# Binding exposed backbone on phosphoglycerate mutase

This site on a gammaproteobacterial phosphoglycerate mutase poses a mixed chemical problem. A binder must satisfy exposed backbone along a strand and a neighbouring loop, cover the hydrophobic side chains between them, and accommodate positive charges nearby. All structures and binding effects described here are computed, not measured.

Target sequence: MQMDIFLLRHAETLSNQEGRLSSGMDETLTALGCEQAHAIVSGLLSLRLDAILCSPLSRAVKTVQPFLDASSLPFEIHPCLAEGQLVLTSEVPLMPVGYQKLSSGVPVPCSDESPGAFLQRVEHAKDLLLSQQYPRILVVTHGHMIRELLNNFLALPSKTRFPHHNCGLTHLSIGEQVTVGFVNRPLIP

Starting minibinder: MELEKVDEEGKVRKVINGDLEIGALIETEDGYDFAPLYLEDFTAEEIKKLIEEAKEKLEEIRREERR

Folding the sequences together gives this model.
Amino acid sequence: MQMDIFLLRHAETLSNQEGRLSSGMDETLTALGCEQAHAIVSGLLSLRLDAILCSPLSRAVKTVQPFLDASSLPFEIHPCLAEGQLVLTSEVPLMPVGYQKLSSGVPVPCSDESPGAFLQRVEHAKDLLLSQQYPRILVVTHGHMIRELLNNFLALPSKTRFPHHNCGLTHLSIGEQVTVGFVNRPLIP
Amino acid sequence: MELEKVDEEGKVRKVINGDLEIGALIETEDGYDFAPLYLEDFTAEEIKKLIEEAKEKLEEIRREERR
Repeated sequence: MQMDIFLLRHAETLSNQEGRLSSGMDETLTALGCEQAHAIVSGLLSLRLDAILCSPLSRAVKTVQPFLDASSLPFEIHPCLAEGQLVLTSEVPLMPVGYQKLSSGVPVPCSDESPGAFLQRVEHAKDLLLSQQYPRILVVTHGHMIRELLNNFLALPSKTRFPHHNCGLTHLSIGEQVTVGFVNRPLIP
Repeated sequence: MELEKVDEEGKVRKVINGDLEIGALIETEDGYDFAPLYLEDFTAEEIKKLIEEAKEKLEEIRREERR
């Protein structure tokens, strides 16, 4: 069984522009983010992808929409690909585990997701990706999700970071062993 | 493998393997984080080995700096 997984971090949002942490909150692209979404289309076409799996958060969906319009590939939204909530070591969630609804109506975990619960969701997301029948898939998601997917696929400790620019692309080749093709490659010159 | 300071205190160091900058080693309260940056065609086993080598090299440098 051989497959290629391409992990894409969504385009710029206001939180990114202002240096704030993005969470599970539904946030859309800046004007520059929209330009990024259009600018990456040709690079994504050159990858000869077979399918797209996408986070339900609007910043992820909007990042890939111009590529979807140009390619007509199978497109699936999977809630398990939503961003993780960062919890500082000195903080305890203020509310029980819950959900919020996106403008699309899709329920996602909100601020109450513990770090352990997030890592379990990452394991579920990994299993989802490995269950795909497509040889070359694009996964449109978020920085913390990409970080922990890579840590899980590579059997590395969670302290391994993997910083990504907006629209940074990472390639995993899955065969008898897992190989990193590249990390955080720009699609925008 | 070489480690190159990014800041004056050496809390962040570039990790250079041969001619390639492959990431950064970041001192934290509890130890070190590794942030891989320019990895091409590395297996999981190779990445683990590089991280361990980087940590060992940093400990050697810290011992020399105390001399």

The 67-residue binder pairs its fourth strand with the target loop at Arg161, and its fifth with the target strand at Val180 and Gly181. Its helix covers target Leu154 through Leu156. Throughout, residues numbered above 67 are the target's, and every change is to the binder.

## 1. Pro36→Lys/Glu40→Pro/Phe42→Tyr/Lys48→Ile

Binder Pro36 rests against target Thr160 and Phe162, Glu40 forms a salt bridge with Arg185, Phe42 pairs with the Val180 backbone, and Lys48 covers Ala155 and Leu156. These changes yield a far looser predicted binder, with no reliable placement on the target. Lost packing and charge pairing could both contribute. The starting design remains the running best.

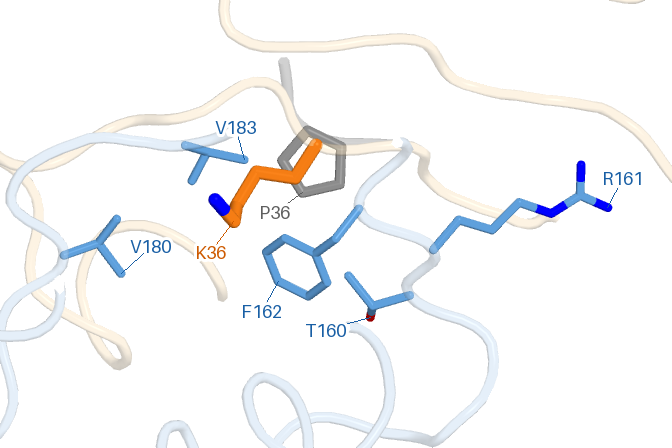
Pro36→Lys is overlaid on the earlier pose near target Thr160 and Phe162, with the old side chain gray, the new one orange and target residues blue. In every panel, a dashed line is a polar contact in that particular model; the text follows the consensus of the predictions, so the two can differ.

## 2. Tyr32→Phe/Phe34→Tyr/Ala44→Val/Ile51→Leu

On the fourth strand, Tyr32 grazes target Lys159 and Phe34 pairs with the Arg161 backbone. In the helix, Ala44 touches Leu154 and bonds to the Val178 backbone, while Ile51 meets Leu156. In prediction, the set seems to hurt binding badly. No dependable complex emerges; branched valine may crowd the close approach at position 44.

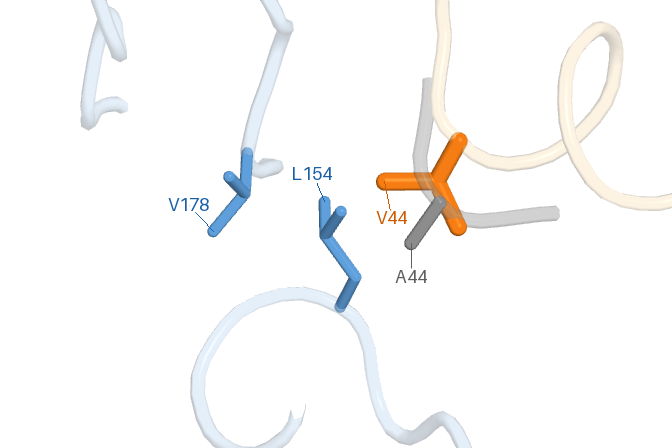
Ala44→Val is shown with target Leu154 and Val178.

## 3. Asp30→Lys/Leu37→Asp

Both loop residues make only glancing contact, Asp30 with target Lys159 and Leu37 with Val183. Carrying these changes, the binder is greatly impaired in predicted binding, and its position is uncertain. The old contacts explain little, though repulsion between lysines or the cost of burying aspartate could matter.

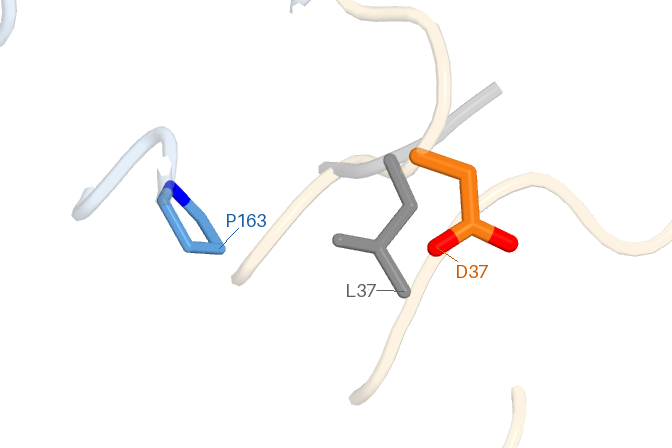
Leu37→Asp is overlaid on the earlier pose near target Pro163.

## 4. Pro36→Lys/Lys48→Ala

Strand residue Pro36 meets target Thr160 and Phe162, and helical Lys48 lies across Ala155 and Leu156. The pair yields a much looser modelled binder without a settled docking position. Plausibly, lysine brings charge into a hydrophobic contact while alanine leaves the target loop uncovered.

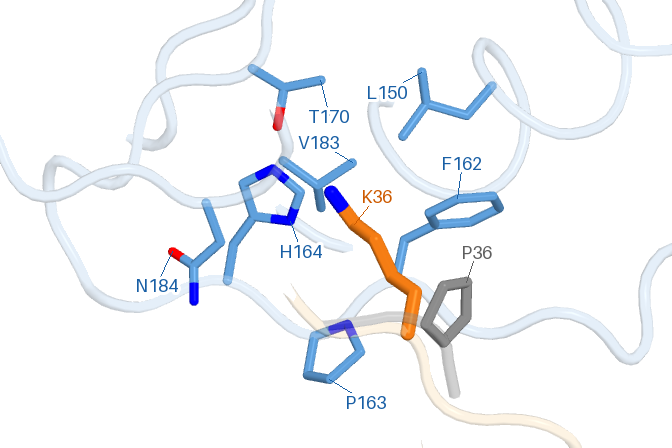
Pro36→Lys is overlaid on the earlier pose near target Phe162, Pro163 and Val183.

## 5. Leu37→Ala/Glu40→Lys/Ala44→Leu/Lys48→Tyr

Leu37 brushes target Val183, Glu40 pairs with Arg185, and Ala44 and Lys48 cover Leu154 through Leu156. The combination appears to hurt predicted binding severely. The new contacts are unresolved, but replacing a salt bridge with like charges and adding bulk beneath the helix are both possible costs.

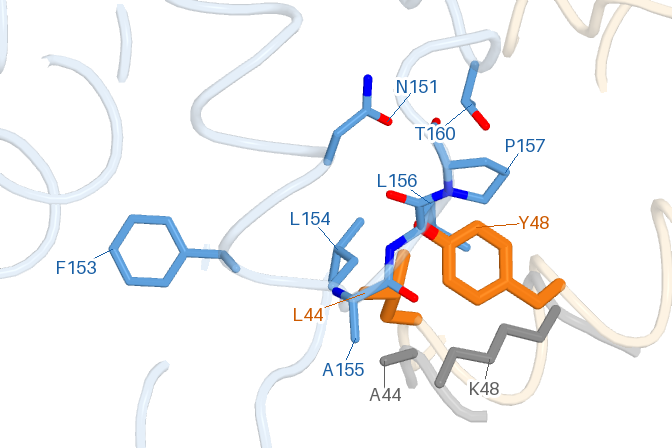
Ala44→Leu/Lys48→Tyr is overlaid on the earlier pose near target Leu154, Ala155 and Leu156.

## 6. Asp30→Glu/Leu37→Val

Asp30 and Leu37 sit at the fringe, just reaching target Lys159 and Val183. With these changes, computed binding is essentially unchanged from the running best. The longer Glu30 forms a salt bridge with Lys159, while Val37 makes no lasting contact. An exposed ion pair may be worth little, or the effects may cancel. Neither change is kept.

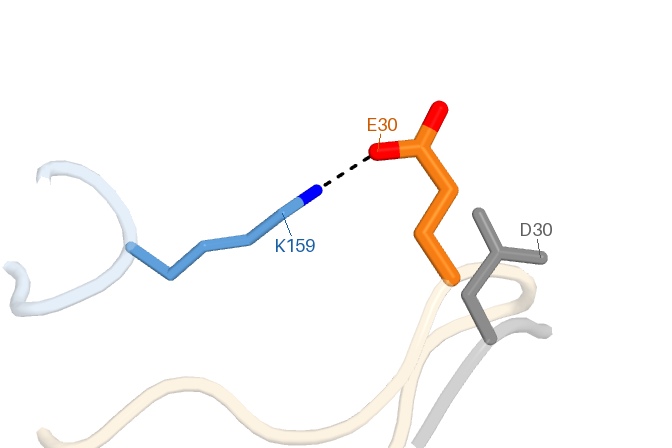
Asp30→Glu is shown with target Lys159.

## 7. Lys14→Leu/Ile22→Leu/Phe42→Gln/Ala44→Pro

Strand residues Lys14 and Ile22 have no persistent target contact, whereas Phe42 and Ala44 bond to the backbone of target Val180 and Val178. The changes yield a far looser predicted binder that cannot be placed reliably. Proline lacks an amide hydrogen, so it may break the bond to Val178.

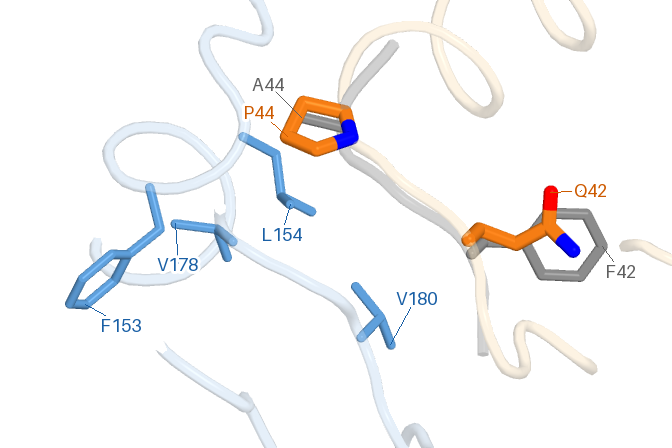
Phe42→Gln/Ala44→Pro is shown with target Leu154, Val178 and Val180.

## 8. Ala35→Asn/Ala44→Lys

Ala35, on the fourth strand, touches target Pro163, and Ala44 sits against Leu154. The pair seems to hurt modelled binding, leaving the bound arrangement uncertain. Both changes put polar groups against nonpolar surfaces, which probably repay little of the cost of shedding water.

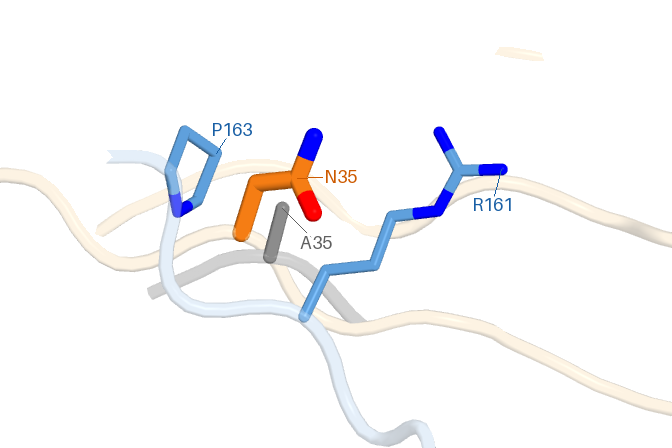
Ala35→Asn is shown with target Arg161 and Pro163.

## 9. Asp41→Thr/Ile47→Tyr

Asp41 pairs with the backbone of target Val180 and Gly181, while helical Ile47 contacts Leu156 and Val180. Carrying both changes, the binder is impaired in predicted binding and has no trustworthy pose. Tyrosine may fit poorly between these aliphatic side chains, although its effect is not isolated.

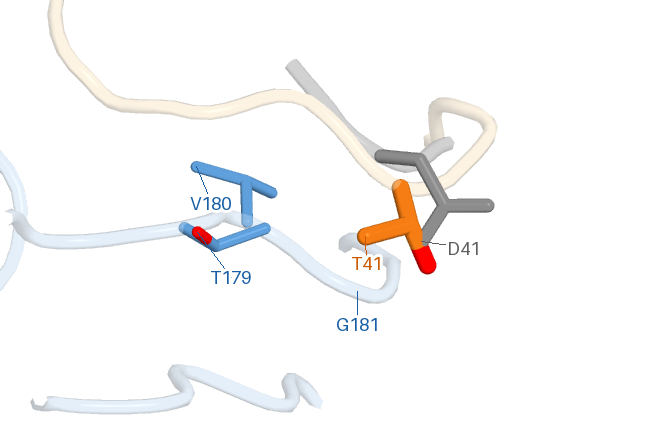
Asp41→Thr is shown with target Thr179, Val180 and Gly181.

## 10. Ile26→Val/Leu39→Ile/Glu40→Gln/Ala44→Glu

Ile26, on the third strand, touches target Arg161, and loop residue Leu39 skims Val180 through Val183. Glu40 pairs with Arg185, and Ala44 meets Leu154. The set yields a far looser computed binder with undetermined contacts. Neutralising Glu40 and placing a carboxylate beside Leu154 are plausible causes. The starting design still stands.

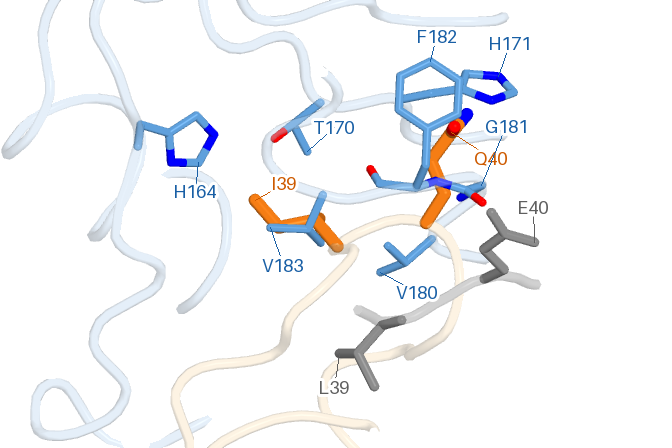
Leu39→Ile/Glu40→Gln is overlaid on the earlier pose near target Val180 through Val183.

## 11. Phe42→Leu/Lys48→Arg

Phe42 pairs with the target Val180 backbone, and Lys48 lies over Ala155 and Leu156. The pair appears to help predicted binding greatly and becomes the running best.

Leu42 keeps the backbone bond. Arg48 still contacts Leu156 and adds a hydrogen bond to the Leu154 backbone, although Ala35 loosens from Pro163 and Ile47 from Leu156. Arginine's guanidinium may anchor the helix, and leucine may fit better beside the paired strands, but the credit cannot be divided.

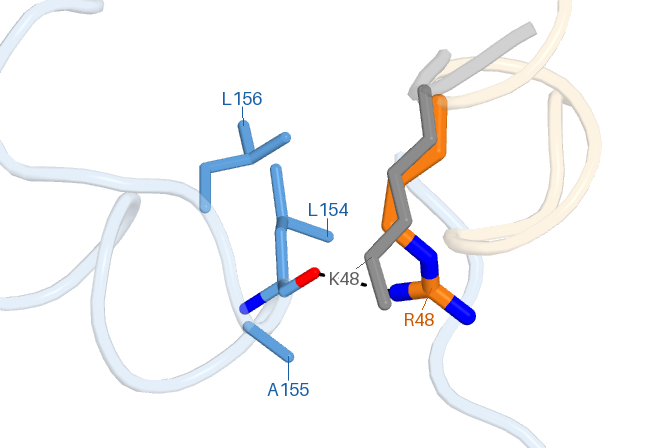
Lys48→Arg is shown with target Leu154, Ala155 and Leu156.

## 12. Phe34→Glu/Arg48→Met

Phe34 now pairs with the backbone of target Lys159 and Arg161, and Arg48 bonds to Leu154. With these changes, modelled binding is severely impaired and no clear pose remains. Methionine's side chain cannot donate arginine's hydrogen bond, and glutamate may support the strand less well than phenylalanine.

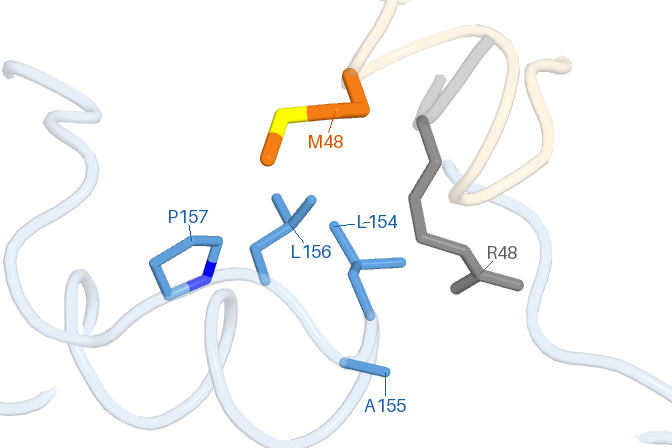
Arg48→Met is shown with target Leu154 through Pro157.

## 13. Ala35→Lys/Leu39→Phe

Ala35 lightly contacts target Arg161 and Pro163, and Leu39 skirts Val180 through Val183. The pair yields a much looser predicted binder of uncertain placement. Lysine may be repelled by Arg161, and the rigid phenyl ring may crowd the target strand.

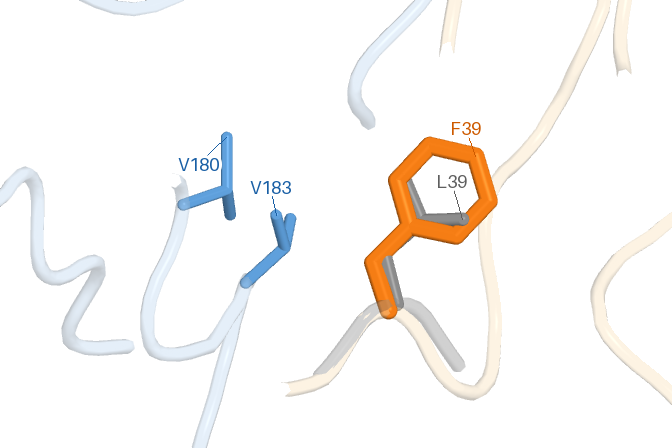
Leu39→Phe is shown with target Val180 and Val183.

## 14. Val6→Ala/Arg13→Trp/Asp41→Asn/Lys55→Leu

Val6 in a loop, Arg13 in a strand and Lys55 in the helix make no sustained target contact. Asp41 pairs with target Val180 and Gly181. The set seems to help computed binding, and all four changes are carried forward.

Asn41 keeps the same backbone bonds, the other three still lack stable contacts, and Ala35 settles back against Pro163. These contacts do not clearly explain the gain, which may arise within the binder's fold.

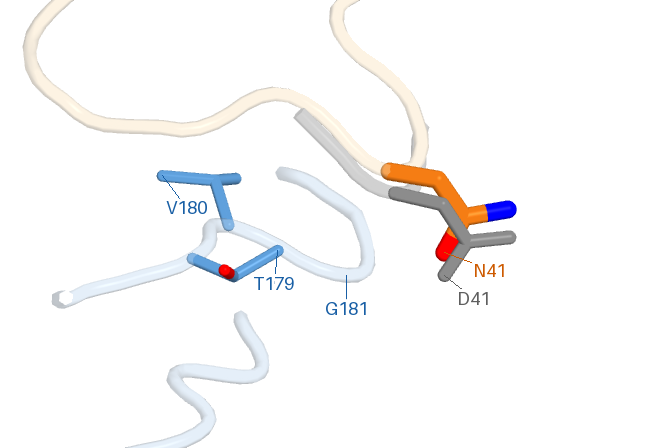
Asp41→Asn is shown with target Thr179, Val180 and Gly181.

## 15. Ala35→Leu/Ile51→Leu

Ala35 touches target Pro163, and Ile51 touches Leu156. Carrying both leucines, the binder is improved in predicted binding and becomes the running best.

Leu35 retains Pro163, while Leu51 reaches both Leu156 and Pro157. Binder Tyr32 gains a backbone hydrogen bond to Ser158, Phe34 meets Thr160 and Ile47 regains Leu156, though Ile26 leaves Arg161. Fuller coverage of the target loop is the likely benefit. Ile51→Leu also appears in trial 2, a reminder that a losing combination does not rule out each member.

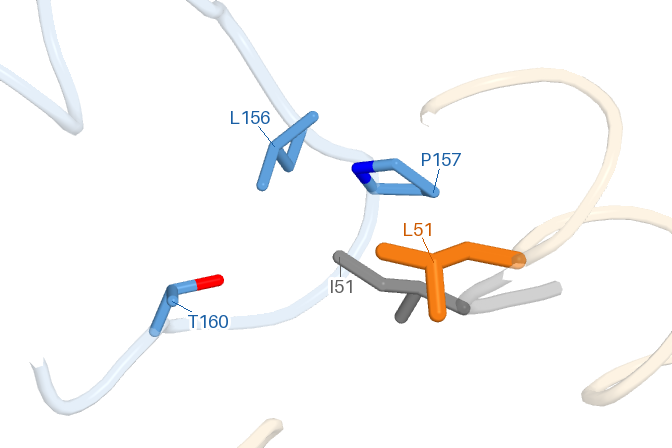
Ile51→Leu is shown with target Leu156, Pro157 and Thr160.

## 16. Leu35→Tyr/Glu40→His

Leu35 covers target Pro163, and Glu40 forms the salt bridge with Arg185. These changes yield a looser modelled binder and are not kept. Tyr35 shifts to Arg161 and His40 to Phe182. Binder Leu39 moves from Val183 to Val180, and Asn41 loses its bond to Gly181. The new ring contacts apparently fail to repay the lost packing, charge pairing and strand pairing.

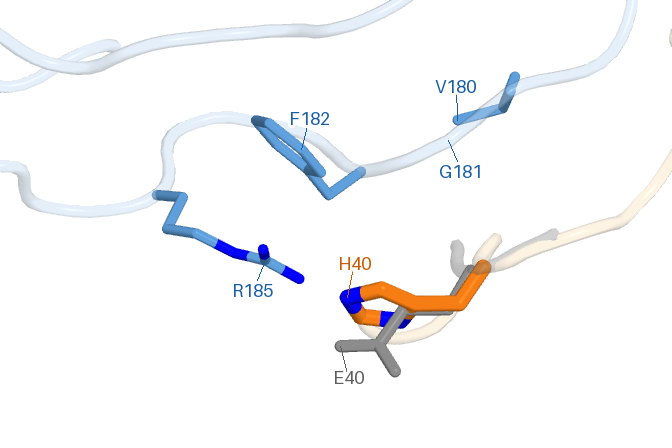
Glu40→His is shown with target Gly181, Phe182 and Arg185.

## 17. Asn41→Pro/Thr43→Leu/Ala44→Ser/Glu45→Tyr

Where the fifth strand leads into the helix, Asn41 pairs with target Val180 and Gly181, Thr43 hydrogen-bonds to Gln177, Ala44 meets Leu154 and Val178, and Glu45 grazes Gln177. The set appears to hurt predicted binding heavily, leaving no credible complex. Proline probably disrupts strand pairing, and leucine lacks threonine's hydrogen-bonding hydroxyl.

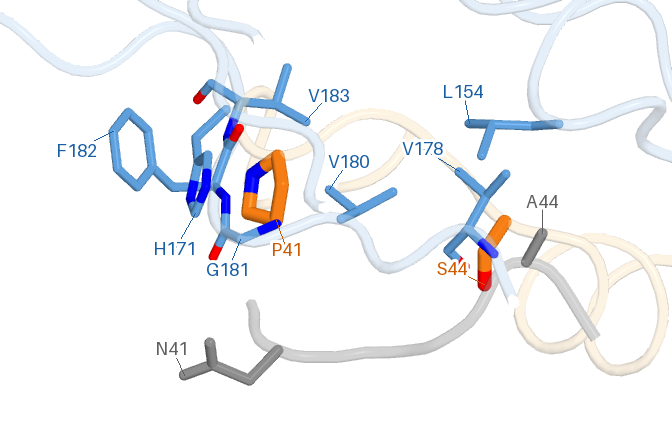
Asn41→Pro/Ala44→Ser is overlaid on the earlier pose near target Leu154, Val178, Val180 and Gly181.

## What this target wants

The overall best design comes from trial 15 and includes the changes of trials 11 and 14. It is predicted to bind far better than the start, with a confidently modelled interface.

Final sequence: MELEKADEEGKVWKVINGDLEIGALIETEDGYDFLPLYLENLTAEEIRKLLEEALEKLEEIRREERR

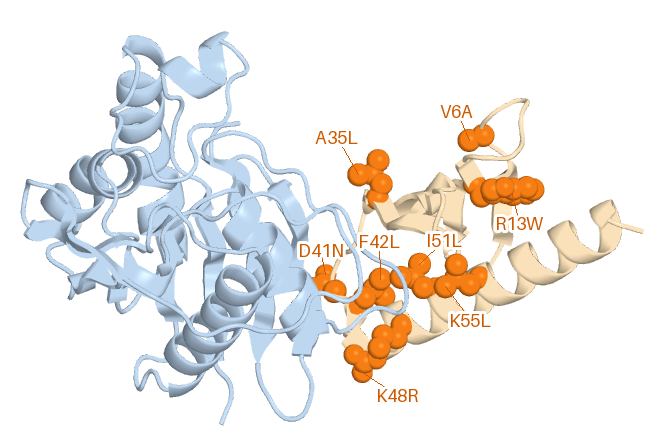
The final complex shows the target in pale blue and the binder in pale orange, with side chains that differ from the start as orange spheres.

The predictions favor backbone pairing on both sides of the site: binder Phe34 with target Lys159 and Arg161, and Asn41, Leu42 and Ala44 with Val178, Val180 and Gly181. Around this frame they favor aliphatic side chains, with Leu35 on Pro163, Pro36 on Thr160 and Phe162, Leu39 on Val183, and Ile47 and Leu51 over Leu156. Binder Leu51, Glu52 and Leu55 also cover Pro157.

The favored polar residues have specific partners. Binder Arg48 donates a hydrogen bond to the target Leu154 backbone, Thr43 bonds to Gln177, and acidic Asp33 and Glu40 pair with Arg161 and Arg185.

The predictions disfavor designs with proline at binder position 41 or 44, lysine at 35 or 36, no acid at 40, or an uncharged residue at 48. Every variant replacing Ala44 also fares worse, suggesting that this position needs to stay small and nonpolar. Because every trial combines changes, these preferences remain inferences about individual positions.